Tuning a nanobody against a Nocardia IPT/TIG domain-containing protein

The target, a Nocardia IPT/TIG domain-containing protein or one domain of it: MESAGPQSESGHLPVQRKNLHRTRRHRPTITSISPTSGPTTGGNSVTISGAGFTGPLTVRFGSTATTFTIDSATQITAVAPGGSGAMQVTVTGSGGTSNGLTYTYV

The starting nanobody: QVQLQESGGGLVQAGGSLRLSCAGSGRTSSISLMAWFRQAPGKEREFVSSINFRDGSTVYRDSVKGRFTIARDNAANAVYLQMNSLKPEDTAVYYCAALDRVTKELYWGQGTQVTVSS

The predicted pose of the binder on its target:
Amino acid sequence: MESAGPQSESGHLPVQRKNLHRTRRHRPTITSISPTSGPTTGGNSVTISGAGFTGPLTVRFGSTATTFTIDSATQITAVAPGGSGAMQVTVTGSGGTSNGLTYTYV
Amino acid sequence: QVQLQESGGGLVQAGGSLRLSCAGSGRTSSISLMAWFRQAPGKEREFVSSINFRDGSTVYRDSVKGRFTIARDNAANAVYLQMNSLKPEDTAVYYCAALDRVTKELYWGQGTQVTVSS
């Protein structure tokens, strides 16, 4: 019975009712994407680095969901969809939606 | 590298069905995912469906859920897309794509036209 990865805990509020066991739901975070730009037609891969990439996820460029693979808890490879302008890339898991990083269509 | 060839497109009346196939050849051992995208005239290419080769999980664009089914031929680097209850808005060129897990490169087929008449 171990949580994956350490989680520093200064304030304590685990799930109260039935658990002994703390399941902690973390919003994913993203720290970088590469590349940060690409064609308006899309169709290129974009590597998303971050944390909390576990469980069911959704990856969006702006409001457009796309397909991806979870390479590890810290890396996703996504396929950029078609689009235009500057769009926020986000990853959404059971703990919520990550911060955004900008992907620019050129 | 990897070459993809789509087949199965054509003209069909609304409410009809088509089955698209995509066969991969070449250095396919590290392909981790195959997917279908489509592009209608004057529109951006959009995701349709994918299947993950590691765990078999599938993803569908909301507008095709319940009508389209993606499946993998386990003996080959091939997928097919069964398209039922077709609507005129499904008219597009359908592209097959494959993602190499190691190099992170995407490979694309040439596309196959699907036309749904009302």

The site is a patch of target strands, including G43 to S45, T67 to D71, T77 and V79, with neighbouring loops. The binder's CDR1 and CDR2 meet target T67 and T69, its CDR3 stretches from target G43 to D71, and its framework covers target G43, T67, V79, G82 and G83. Numbering runs sequentially along each chain, not by an antibody scheme. Every structure and outcome here is computed by a predictive model, not measured in an assay.

What happens when the binder's CDR3 takes K104→D and L106→F? Predicted binding is weaker, so the starting design remains the incumbent, the best so far. K104 forms a salt bridge with target D71, a hydrogen bond to T77 and a backbone hydrogen bond to S45, while L106 rests against target G43 and V79. The mutant cannot be placed reliably. Aspartate may repel D71, but either mutation could be responsible.

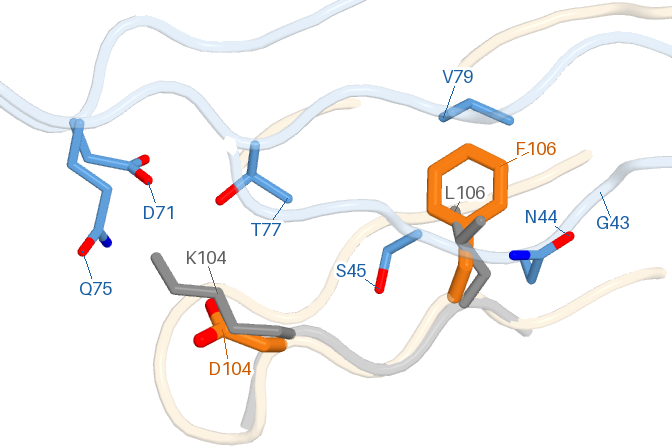
K104→D and L106→F laid onto the earlier pose, with old side chains gray, new ones orange and target residues, including S45, D71, T77 and V79, blue. In every panel, a dashed line is a polar contact in that particular model; the text goes by what most predictions agree on, which may be fewer bonds.

How does L33→N in CDR1 fare? Predicted binding is essentially unchanged, and the incumbent stays. Leucine lies against target T69, whereas asparagine hydrogen-bonds to target T67 and the F68 backbone. Binder S50 gains packing against T67, but binder F37 loses target T67 and V79, and binder W108 loses its hydrogen bond to target G43. The gains and losses may cancel.

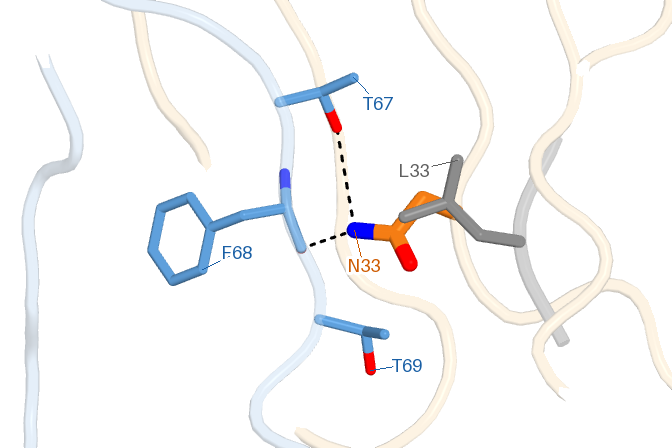
L33→N beside target T67, F68 and T69.

Does R54→Q in CDR2 make a difference? The mutant roughly ties in silico and is not kept. Arginine only grazes target I70, and glutamine only grazes T69 and I70, so this charge seems to matter little.

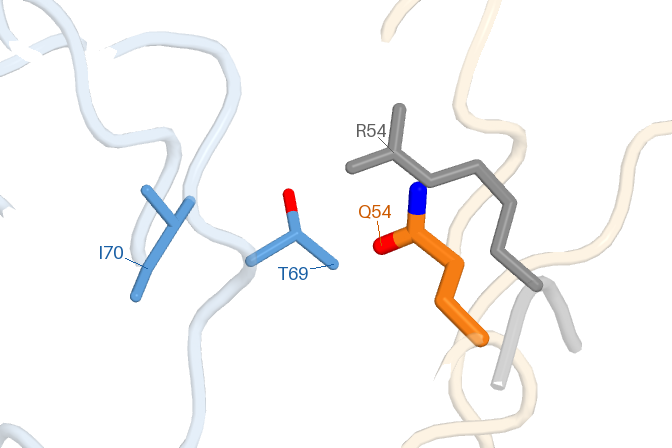
R54→Q beside target T69 and I70.

What does L106→Y do in CDR3? It underperforms in silico. Leucine fits against target G43 and V79, but with tyrosine no dependable complex emerges. A large, rigid ring is plausibly too bulky for this spot.

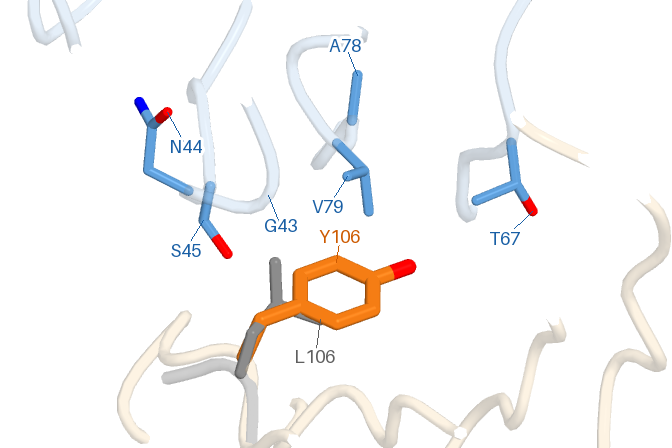
L106→Y with target residues including G43, N44, S45 and V79.

What about N52→A in CDR2 with K104→L in CDR3? The pair weakens predicted binding and leaves the binder's placement uncertain. N52 merely brushes target T69, while K104 has side-chain bonds to target D71 and T77 that leucine cannot make. Losing lysine is the likelier cause, though it is not isolated.

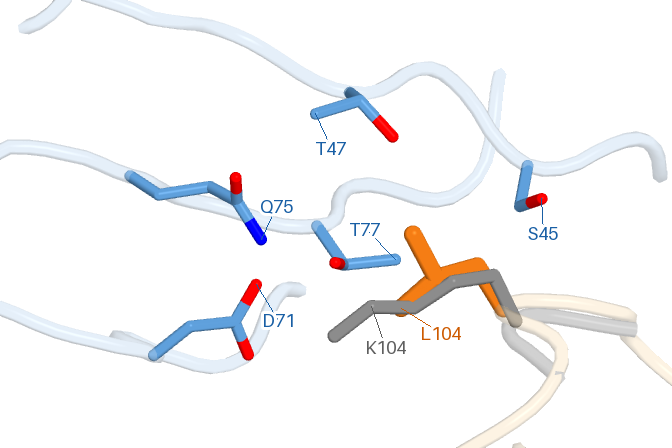
K104→L laid onto the earlier pose, near target S45, D71, Q75 and T77.

How do L99→I and L106→F, both in CDR3, work together? This mutant underperforms the incumbent in silico. L99 sits against target T69 and T77, and L106 against G43 and V79, but their replacements have no trustworthy contacts to read. The result fits the idea that a ring suits position 106 poorly, although L99→I may contribute.

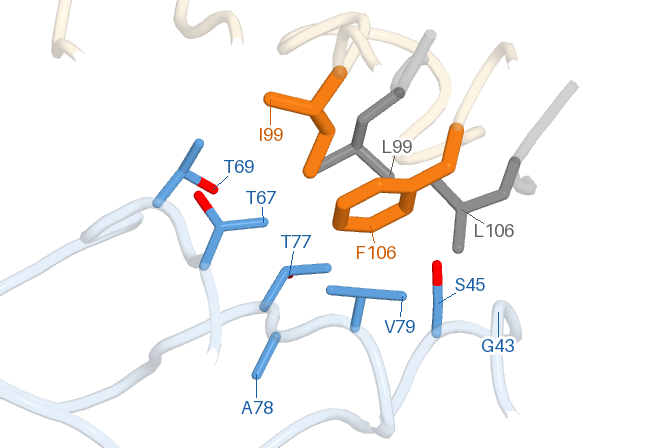
L99→I and L106→F with target residues including G43, T69, T77 and V79.

And if CDR3 takes L106→I alone? Predicted binding is stronger, and this mutant becomes the incumbent. Isoleucine keeps target V79 and trades G43 for N44 and S45, while binder W108 now reaches V79 too. Isoleucine is the same size as leucine but branches closer to the backbone, so the gain probably comes from shape.

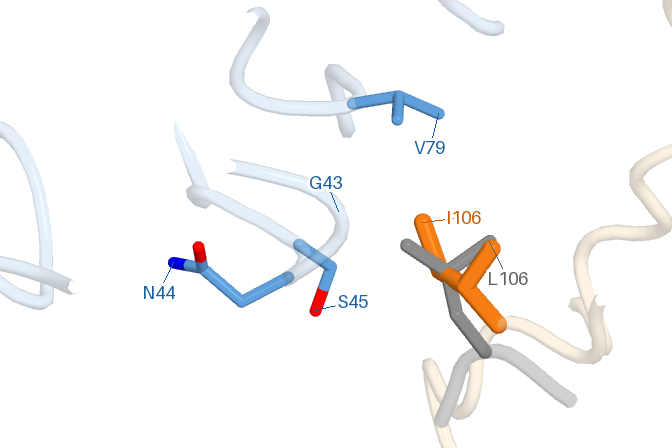
L106→I beside target G43, N44, S45 and V79.

What follows from L33→S in CDR1 with K104→I in CDR3? Predicted binding is much weaker. In the incumbent, L33 covers target T67, F68 and T69, and K104 retains its bonds to target S45, D71 and T77. The mutant has no convincing docked arrangement. Serine offers less packing surface and isoleucine cannot form a salt bridge, so both may hurt.

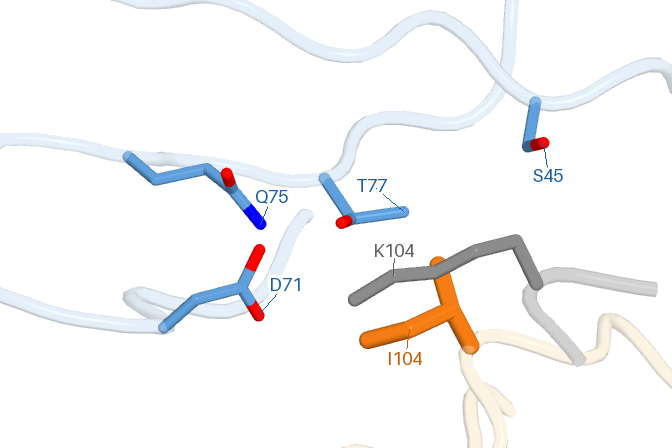
K104→I beside target S45, D71, Q75 and T77.

How does L33→I in CDR1 combine with I106→A in CDR3? The mutant underperforms badly in silico. I33 still covers target T67, F68 and T69, but A106 gives up target N44, S45 and V79 and only skims G43. The binder shifts, its W108 leaving target V79 and its F47 meeting target A65. Alanine looks too small, yet unchanged partners do not clear L33→I.

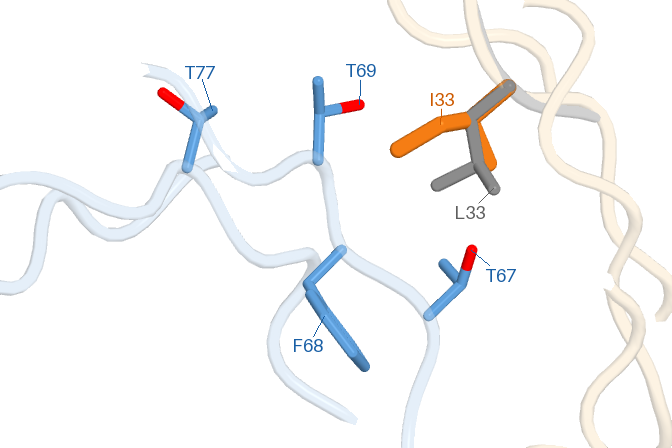
L33→I near target T67, F68, T69 and T77, with the old binder laid onto the new pose.

What does R101→N in CDR3 change? It outperforms in silico and joins I106 in the incumbent. Arginine has no consistent target partner, asparagine lightly touches target T69 and D71, and binder L33 loses target F68. These contacts do not explain the gain.

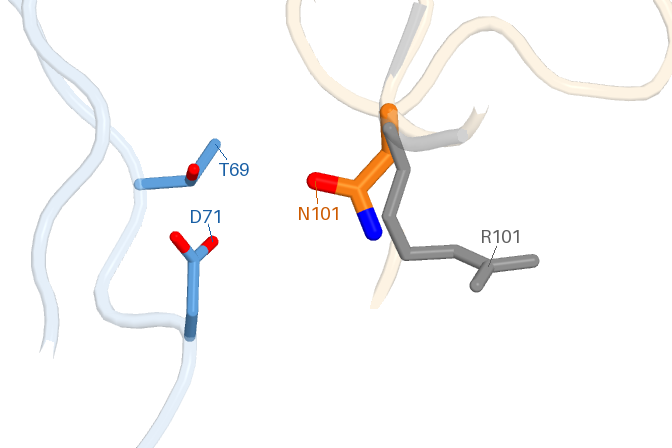
R101→N beside target T69 and D71.

What comes of L33→W in CDR1? Predicted binding weakens sharply. Leucine lies against target T67 and T69, whereas the tryptophan mutant cannot be positioned with confidence. Its double ring may be too large to fit against this strand.

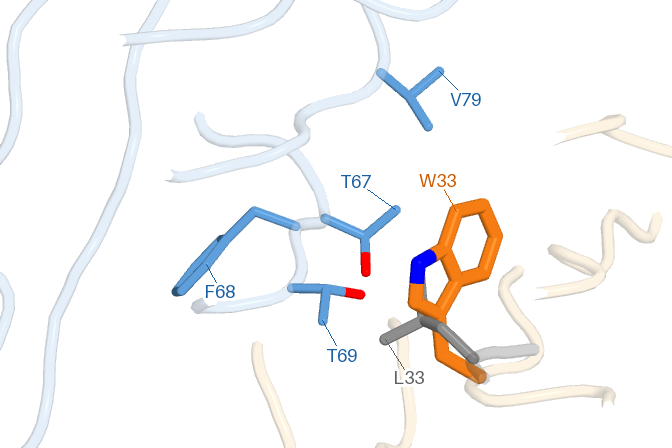
L33→W with target T67, F68, T69 and V79.

How about N52→M in CDR2 with I106→V in CDR3? Predicted binding is much stronger, and both mutations enter the incumbent. Position 52 stays marginal, brushing target T67 and F68 instead of T69. Valine keeps isoleucine's contacts with target N44, S45 and V79.

Elsewhere, binder S32 gains a hydrogen bond to target T69, and binder N101 settles against the same threonine. Binder L33 moves from target T69 to F68, and binder S50 loses its packing against target T67. The rearrangement around T69 may explain the gain, but neither mutation can claim it alone.

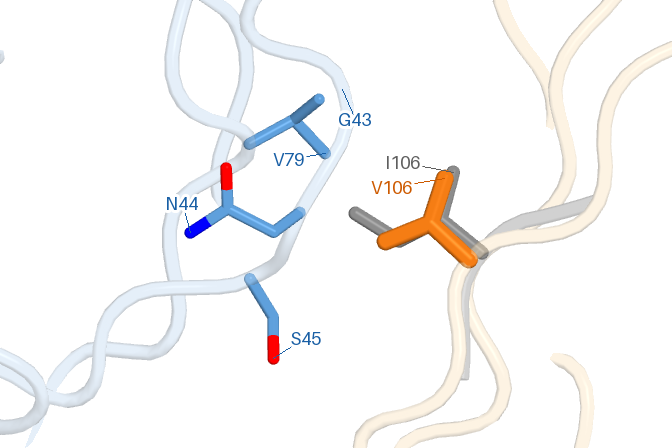
I106→V beside target G43, N44, S45 and V79.

What does L33→I in CDR1 do by itself? It underperforms by a wide margin in silico. Leucine contacts target T67 and F68, while isoleucine contacts F68 and T69. Binder F47 gains target A65, but binder S32 loses its hydrogen bond to T69 and binder N101 its packing there. Branching near the backbone, welcome at position 106, seems here to disturb the neighbours.

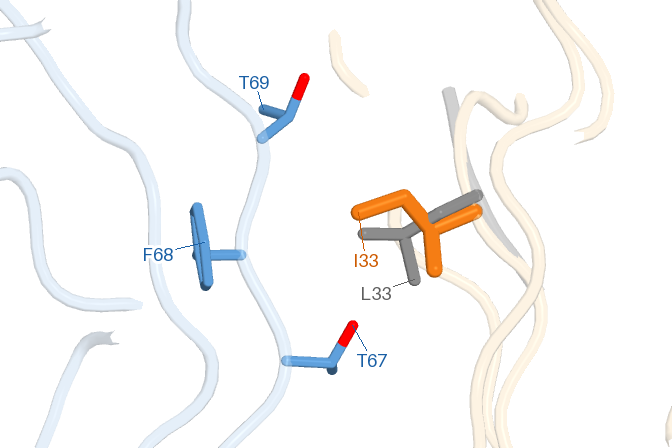
L33→I beside target T67, F68 and T69.

Where do S32→N in CDR1 and N101→T in CDR3 lead? Predicted binding is weaker. S32 hydrogen-bonds to target T69, while N32 finds no lasting partner. In this incumbent N101 lies against T69 and hydrogen-bonds to target D71 and T77, and threonine keeps only the packing. Binder L33 and M52 gain packing against T69, which apparently does not make up for the lost bonds.

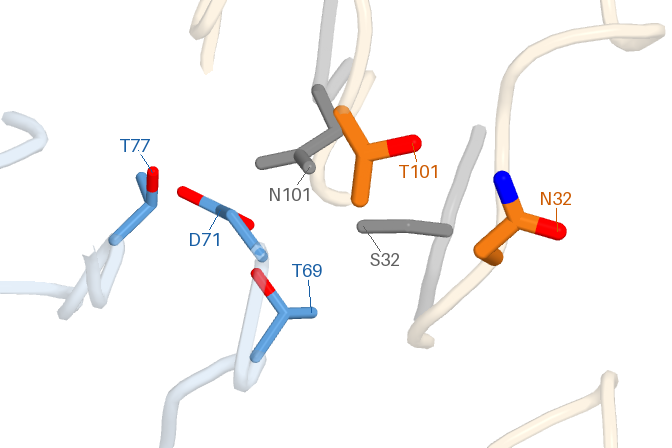
S32→N and N101→T with target T69, D71 and T77.

How does S32→T in CDR1 compare? It underperforms in silico. Serine's hydrogen bond to target T69 gives way to a glancing touch. Threonine also carries a hydroxyl, but its extra methyl may keep that group from lining up.

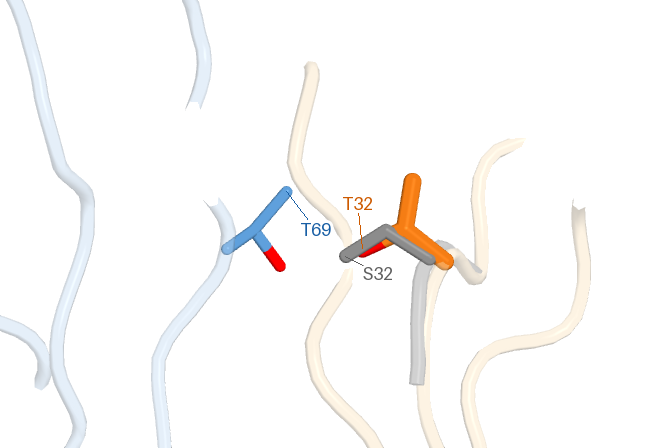
S32→T beside target T69.

What happens with L33→H in CDR1 and S50→H in CDR2? Predicted binding is far weaker. H33 keeps target F68 and replaces packing against T67 with a hydrogen bond. H50 hydrogen-bonds to T67 as serine does and also presses against it, as does binder A35. However, binder S32 loses its bond to target T69, and binder V106 loses target N44. Two rings may crowd T67 at the expense of other contacts.

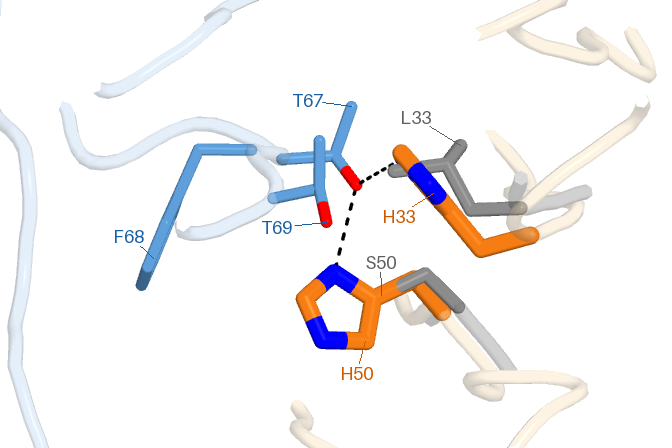
L33→H and S50→H with target T67, F68 and T69.

The best design overall carries N52→M, R101→N and L106→V. Its interface is confidently modelled, and its predicted binding is much stronger than that of the starting design.

Its sequence: QVQLQESGGGLVQAGGSLRLSCAGSGRTSSISLMAWFRQAPGKEREFVSSIMFRDGSTVYRDSVKGRFTIARDNAANAVYLQMNSLKPEDTAVYYCAALDNVTKEVYWGQGTQVTVSS

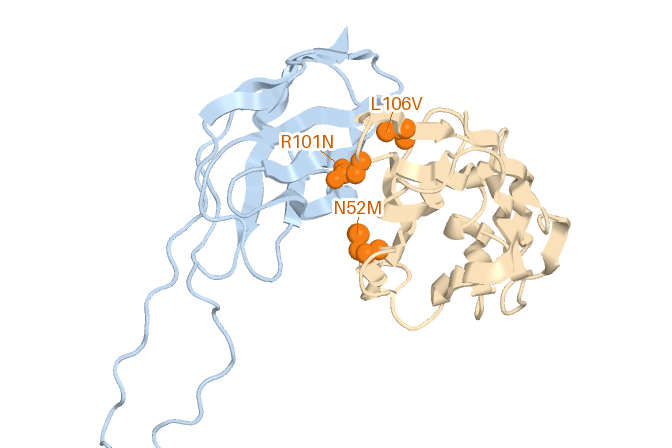
The whole final complex, with the target pale blue, the binder pale orange and the side chains that differ from the start as orange spheres.

Against this target, the predictions favor well-placed polar side chains around target T69, D71 and T77. On the binder these are serine at 32, asparagine at 101 and lysine at 104, although the lysine is only ever replaced alongside another mutation. Over target N44, S45 and V79, they favor a compact, branched hydrophobic residue at binder position 106: isoleucine, or valine together with methionine at 52. Near target T67 and F68, leucine suits binder position 33, with asparagine comparable in the starting design.

The rest of the modelled interface rests on binder S50 bonding to target T67, binder L99 against target T77, and the framework. There, the aromatic F37, F47 and W108 cover target G43, T66, T67 and V79, while binder E44 and R45 meet the target loops at T41, G82 and G83. These framework residues are never varied, so their alternatives are unknown.

The predictions disfavor aromatic rings and probably alanine at binder position 106, isoleucine or tryptophan at 33, paired histidines at 33 and 50, and changes that cost binder S32 its hydrogen bond to target T69.